Biochemist: The target is ribonuclease H from Anaerofustis sp.: MYKIYTDGSCLKNPGKGGWAFAIFKNNKLLQLGSGANSNTTNNRMELTAIIKALKFTKFKNIDIYSDSQWCINCAQNIWKKKANLDLWKEFENYSKTKNINFHWVKGHSGNKYNDFVDKLAFKEASQI

The starting minibinder is: MNFLEFFLKFKDLFLEFFDDPEEMKDFFRKQLAEGNPDFSDLSDDEISELLSLVEKVYKEKKKQ

Predicted complex (target, then binder):
Amino acid sequence: MYKIYTDGSCLKNPGKGGWAFAIFKNNKLLQLGSGANSNTTNNRMELTAIIKALKFTKFKNIDIYSDSQWCINCAQNIWKKKANLDLWKEFENYSKTKNINFHWVKGHSGNKYNDFVDKLAFKEASQI
Amino acid sequence: MNFLEFFLKFKDLFLEFFDDPEEMKDFFRKQLAEGNPDFSDLSDDEISELLSLVEKVYKEKKKQ
């Protein structure tokens, strides 16, 4: 079972932001990615983390963990996609070939894997 | 950016996440063997330097 933790960070909203993902199997880190954007929003970074993970991974059956209710609810079509439609188009492109289970995690709750991507995303935002 | 530069940039996060330097080295070996399009390639000498640096940084952290 492949678990993907994702997170986005933005120092000001809008402002400098960062994103990160980490892919785990049997609680071992297999792969990761991260990046920064000098002028973005929290929601855009949260969704970018998911998109980058989907673009990167070759696994078809995956569990994605996010602390963004907006990302998860929009991705599951529980909430209507009203903004960031450019990113939602990218999401659809990379998600259509995959079987994805979305899991919400409470941010800053001591979850080791969520904490790792949160700190990586924050550090990306802080260093630009 | 290559993995040597990436490790140096984020080393404290890696040290916090990995308790065992062998696990951290195994992660980097896997990334380098499989390739990662987000990271530029390392030479054999740079790979050796990365793995040696992981050991050095871990030992320095343990001394503190």

Structural biologist: Every structure and binding effect we discuss is computed rather than measured.

Biochemist: Does changing the binder's Phe10 to His, Gln31 to Asn and Asn36 to Met favour binding?

Structural biologist: It is predicted to disfavour binding strongly. Originally, Phe10 rests against target Leu120, Lys123 and Glu124, Gln31 hydrogen-bonds to target Leu30's backbone, and Asn36 meets target Phe56. The candidate has no reliable pose, so its contacts are unknown.

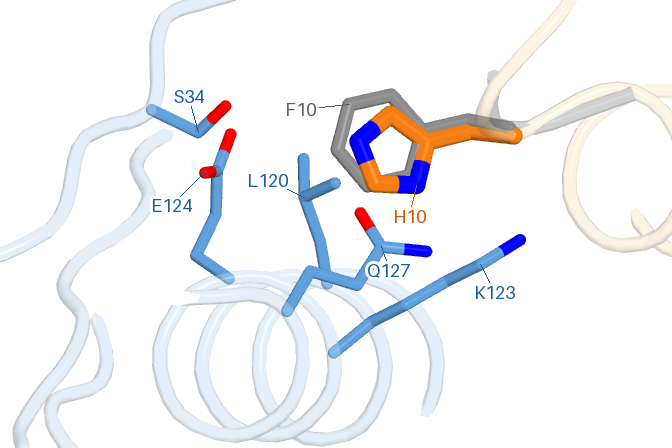
Phe10 to His near target Leu120, Lys123 and Glu124, with the old side chain gray, the new orange and target residues blue. Throughout, dashed lines are the polar contacts of just the one model drawn; the text follows the consensus of the predictions, so the two can differ.

Biochemist: What is the expected outcome of Phe10 to Tyr with Phe14 to Ser?

Structural biologist: Probably diminished binding. Phe14 lies against target Leu32, and a small, polar serine may leave that leucine uncovered, though the new placement is uncertain.

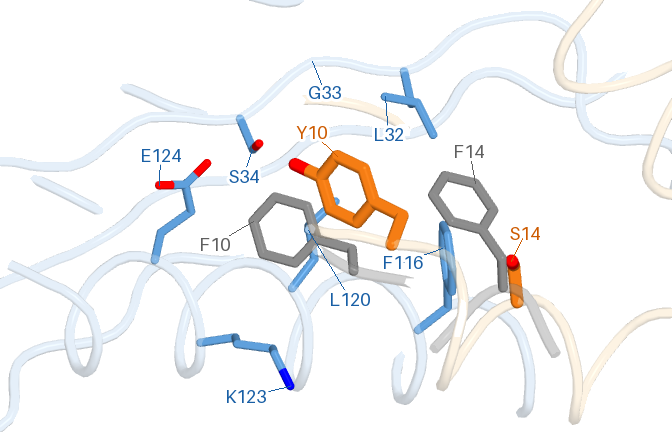
Phe10 to Tyr and Phe14 to Ser, overlaid on the earlier pose, near target Leu32 and Leu120.

Biochemist: Would a candidate with Phe17 to Met and Gln31 to Ser bind differently from the running best?

Structural biologist: Yes, more weakly, by prediction. Phe17 nestles among target Phe24, Lys112, Tyr113 and Phe116. No dependable pose emerges, but flexible methionine may suit these largely aromatic surroundings less than a flat ring.

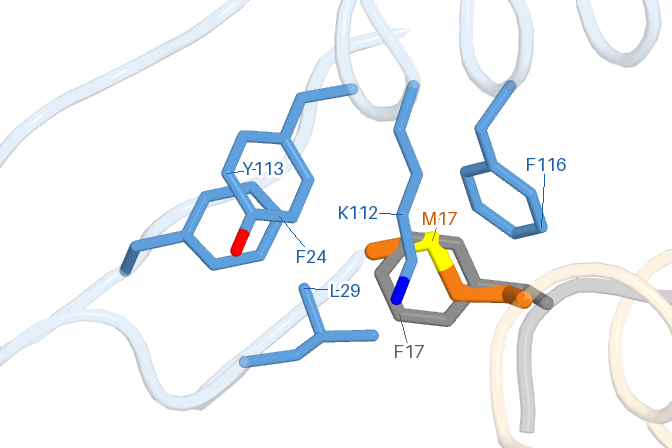
Phe17 to Met near target Phe24, Tyr113 and Phe116.

Biochemist: With Phe6 to His, Lys9 to Ser and Phe10 to Trp, is binding kept, gained or lost?

Structural biologist: Some loss is expected. Phe6 contacts target Leu32, and Lys9 forms a salt bridge with target Glu124. Serine cannot pair charges and tryptophan may crowd the site, but the geometry is unresolved.

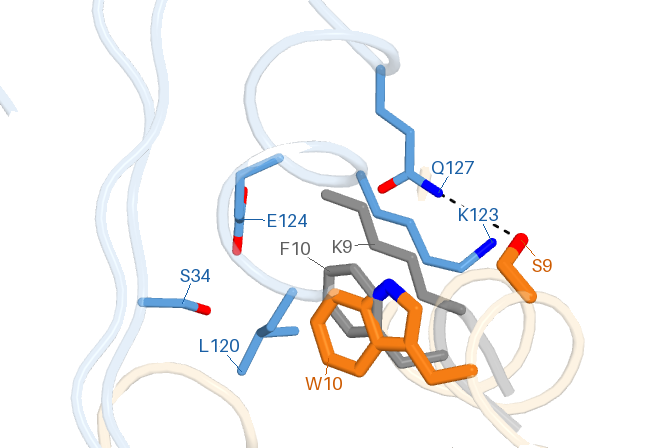
Phe10 to Trp and Lys9 to Ser near target Leu120 and Glu124.

Biochemist: Could Lys9 to Val, Glu16 to Val and Phe17 to Tyr boost binding?

Structural biologist: No, predicted binding falls sharply, with no trustworthy pose. The valines remove the charges that pair with target Glu124 and Lys119, which plausibly contributes.

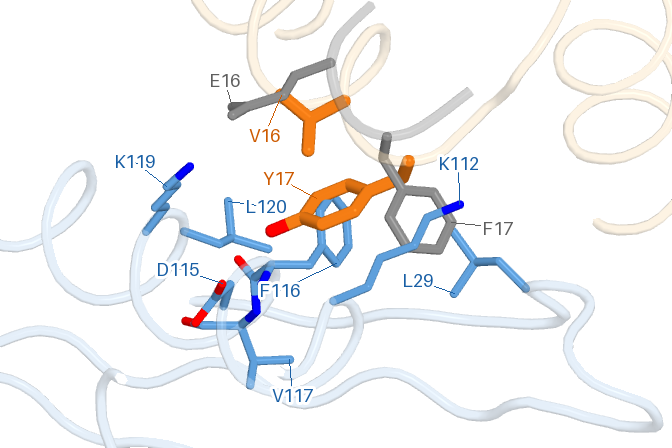
Phe17 to Tyr and Glu16 to Val, overlaid on the earlier pose, near target Phe116 and Lys119.

Biochemist: Would Phe14 to Gln, Glu23 to Ala and Phe27 to Leu mature affinity?

Structural biologist: No, computed affinity erodes severely. Glu23 only grazes target Lys28, but Phe27 spans target Leu29 through Leu32, and Phe14 also covers that last leucine. Losing both rings may explain why no clear pose forms.

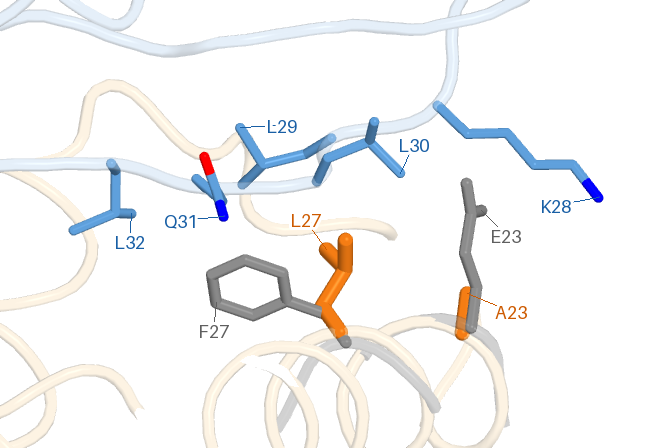
Phe27 to Leu and Glu23 to Ala, overlaid on the earlier pose, near target Lys28 through Leu32.

Biochemist: Do Lys9 to Tyr, Phe17 to Tyr and Phe18 to Tyr favour binding?

Structural biologist: They disfavour it in the model, leaving the placement uncertain. Lys9's charge goes, and the added hydroxyls may be costly to bury where Phe17 meets the target's aromatics and Phe18 meets target Leu29.

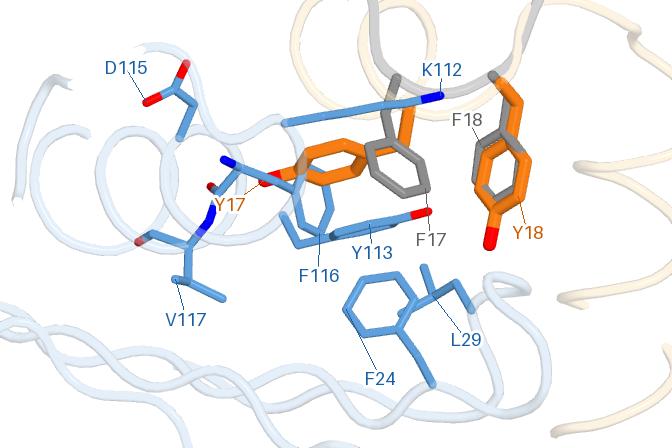
Phe17 to Tyr and Phe18 to Tyr, overlaid on the earlier pose, near target Leu29 and Phe116.

Biochemist: What should we expect from Phe10 to His with Leu13 to Gln?

Structural biologist: Essentially unchanged predicted binding. His10 keeps the old ring's neighbours and adds a hydrogen bond to target Glu124. Gln13 stays against target Lys119 and Leu120 while trading Lys123 for Phe116. This partly charged patch apparently tolerates some neutral polar groups. The starting design remains the running best.

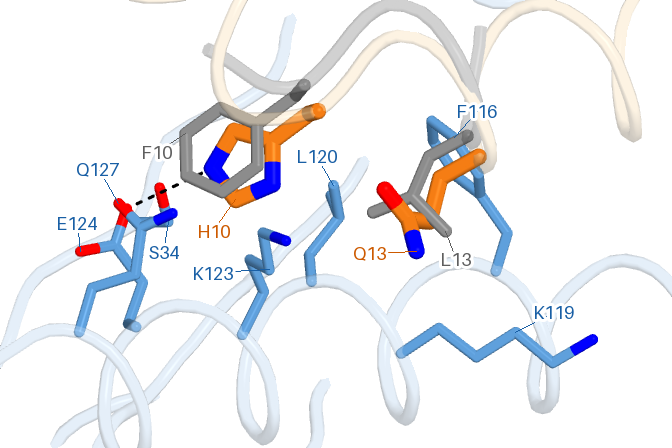
Phe10 to His and Leu13 to Gln near target Phe116, Leu120 and Glu124.

Biochemist: Would Leu13 to Phe, Phe27 to Asn and Glu34 to Val alter binding?

Structural biologist: Yes, it is modelled as far weaker, without a settled pose. Glu34 hardly reaches target Gln31, so likelier causes are extra bulk at binder position 13 or losing Phe27's broad cover of the target strand.

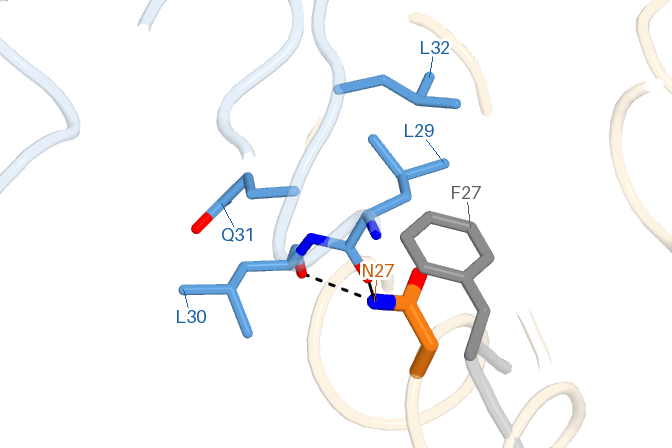
Phe27 to Asn near target Leu29 through Leu32.

Biochemist: Does a candidate with Leu13 to Asp, Phe14 to Glu and Phe18 to Trp keep, gain or lose binding?

Structural biologist: It is expected to lose a great deal. Its contacts are unclear, but acids replace side chains that touch target Leu120 and Leu32, and burying charge against leucine is generally costly.

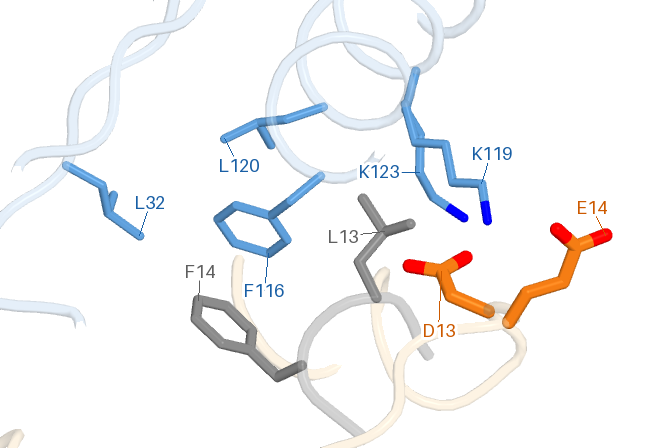
Leu13 to Asp and Phe14 to Glu, overlaid on the earlier pose, near target Leu32 and Leu120.

Biochemist: Could Phe17 to Ile with Glu34 to Tyr strengthen binding?

Structural biologist: No, predicted binding drops. Ile17 still meets target Lys112, Tyr113 and Phe116, but loses target Phe24 and the backbone hydrogen bond to Lys112, suggesting that hydrophobicity without reach is insufficient. Tyr34, like the glutamate, merely brushes target Gln31.

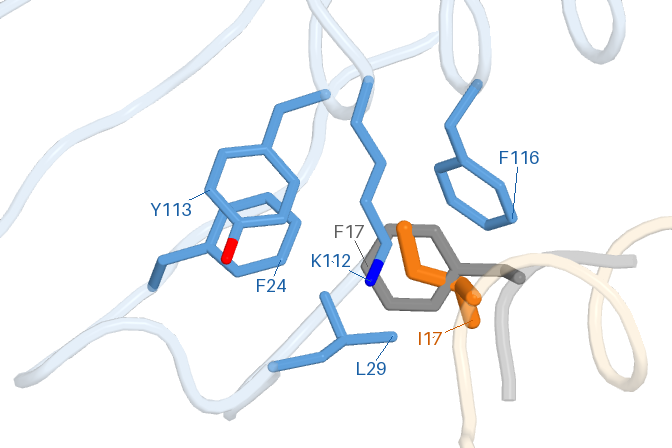
Phe17 to Ile near target Phe24, Lys112 and Phe116.

Biochemist: Would Lys30 to Tyr with Asp38 to Phe count as affinity-maturing?

Structural biologist: Yes, computed affinity rises greatly, making this the running best. Asp38 scarcely reaches target Phe56, whereas Phe38 lies against target Trp19, Gly33, Ser34 and Phe56. Tyr30 keeps the contact with target Leu30. Binder Asp19 gains a salt bridge with target Lys112, and Asn36 a hydrogen bond to target Leu32's backbone. Covering a second aromatic patch probably helps, though neither change is isolated.

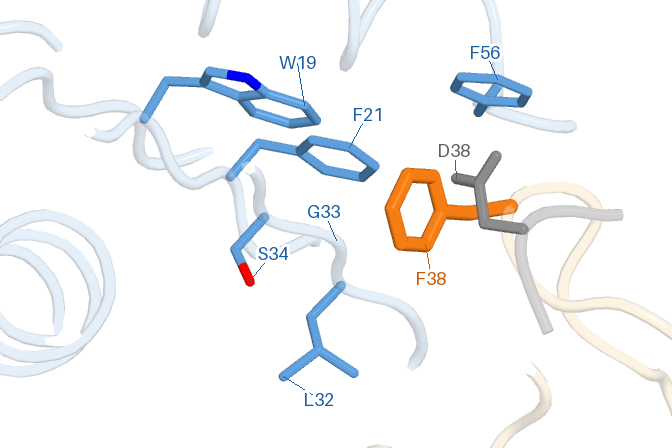
Asp38 to Phe near target Trp19, Gly33, Ser34 and Phe56.

Biochemist: On that background, do Glu23 to His, Asn36 to Val and Pro37 to Tyr favour binding?

Structural biologist: They heavily disfavour predicted binding, and no credible pose results. Valine's side chain cannot hydrogen-bond to target Leu32, and replacing Pro37, which sits on target Phe56, may reshape the loop carrying Phe38.

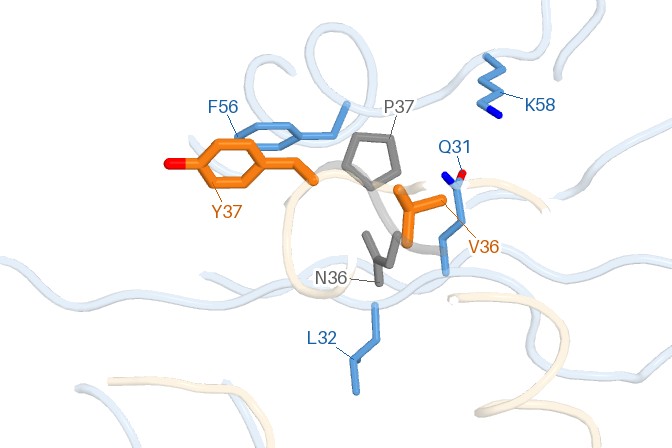
Pro37 to Tyr and Asn36 to Val near target Leu32 and Phe56.

Biochemist: What is expected from Phe17 to Ile with Phe18 to Tyr?

Structural biologist: Greatly diminished binding is predicted. Both original rings touch target Leu29, and Phe17 also reaches target Phe24. Isoleucine may again fall short, but without a reliable pose I cannot apportion the loss.

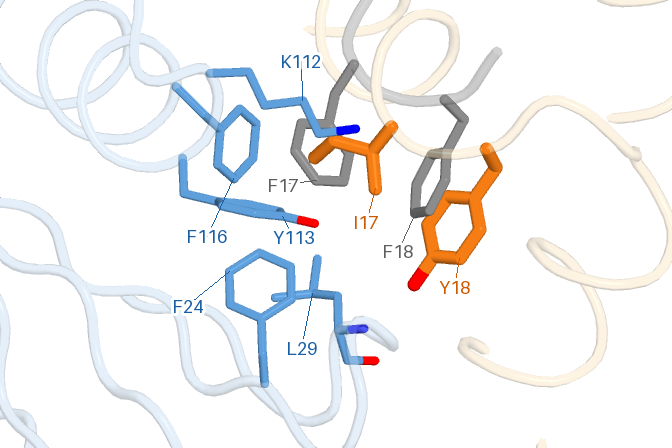
Phe17 to Ile and Phe18 to Tyr near target Phe24 and Leu29.

Biochemist: Would Leu13 to Ile with Val54 to Pro make any difference?

Structural biologist: Yes, modelled binding is stronger, and both changes carry forward. Ile13 retains target Lys119, Leu120 and Lys123 and adds Phe116, which binder Phe14 now touches too, although Phe18 leaves target Leu29. A snugger fit may explain the gain. Binder position 54 has no steady target contact before or after, but proline can bend a helix and might act indirectly.

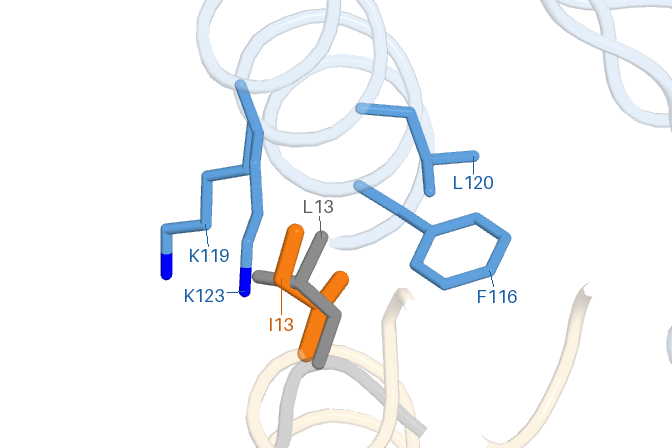
Leu13 to Ile near target Phe116, Lys119, Leu120 and Lys123.

Biochemist: With Gln31 to Val, Asn36 to Gln and Lys62 to Ala, is binding kept, gained or lost?

Structural biologist: A gain is predicted, so all three join the running best. Val31 gives up the hydrogen bond to target Leu30's backbone, but Gln36 bonds to the backbone at both Leu30 and Leu32 and touches target Gln31. Its extra length seemingly lets one amide do the work of two. Binder position 62 makes no lasting target contact either way.

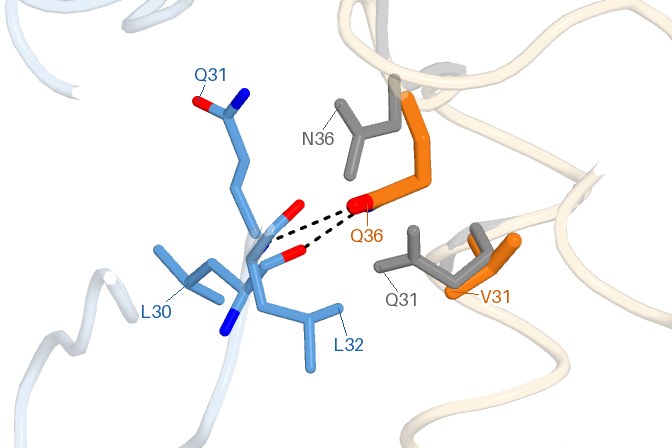
Asn36 to Gln and Gln31 to Val near target Leu30, Gln31 and Leu32.

Biochemist: Could Phe17 to Val with Asp19 to Ser boost binding?

Structural biologist: No, it is expected to weaken. Val17 keeps the backbone hydrogen bond to target Lys112 and the contact with Phe116, but misses target Phe24 and Tyr113. Ser19 loses the salt bridge to that lysine. Either loss could matter.

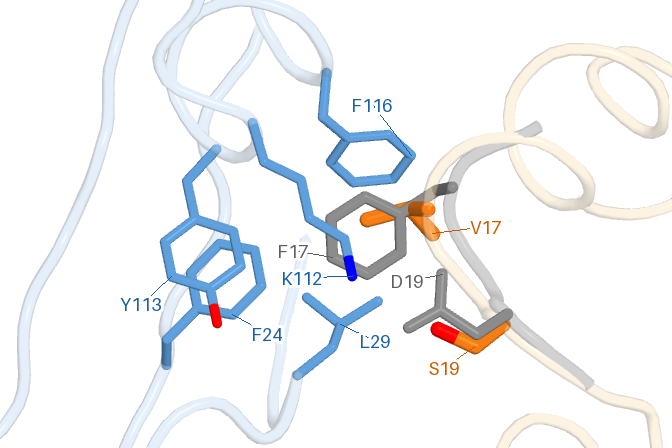
Phe17 to Val and Asp19 to Ser near target Phe24, Lys112 and Tyr113.

Biochemist: Which design is best overall?

Structural biologist: The one carrying Ile13, Tyr30, Val31, Gln36, Phe38, Pro54 and Ala62, with a confidently modelled interface and far better predicted binding than the start: MNFLEFFLKFKDIFLEFFDDPEEMKDFFRYVLAEGQPFFSDLSDDEISELLSLPEKVYKEKAKQ

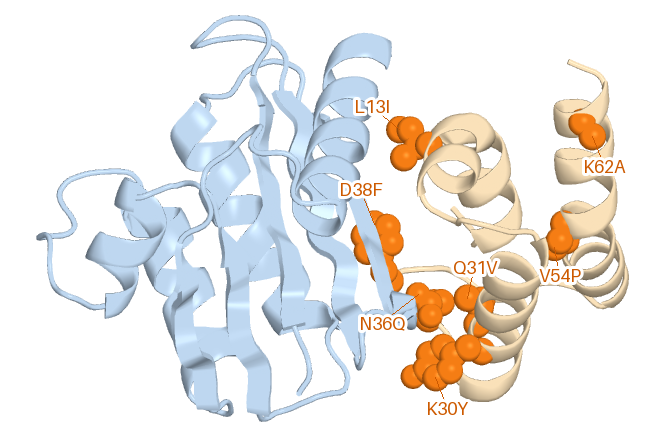
The final complex, with the target pale blue, the binder pale orange and changed side chains as orange spheres.

Biochemist: What does this target want from a binder?

Structural biologist: The predictions favour phenylalanines on two aromatic patches: binder position 17 against target Phe24, Tyr113 and Phe116, and position 38 against target Trp19 and Phe56. They also favour rings at binder positions 14 and 27 over the target's strand leucines, a ring at 10 and isoleucine at 13 beside target Leu120, and glutamine at 36 to bond with the strand's backbone. Binder Lys9, Glu16 and Asp19 complement target Glu124, Lys119 and Lys112, respectively.

Because the changes come in groups, individual preferences remain inferences. Still, the predictions argue against replacing binder Phe17, even with tyrosine, shrinking Phe14 or Phe27, putting acids at positions 13 and 14, or stripping away the salt bridges.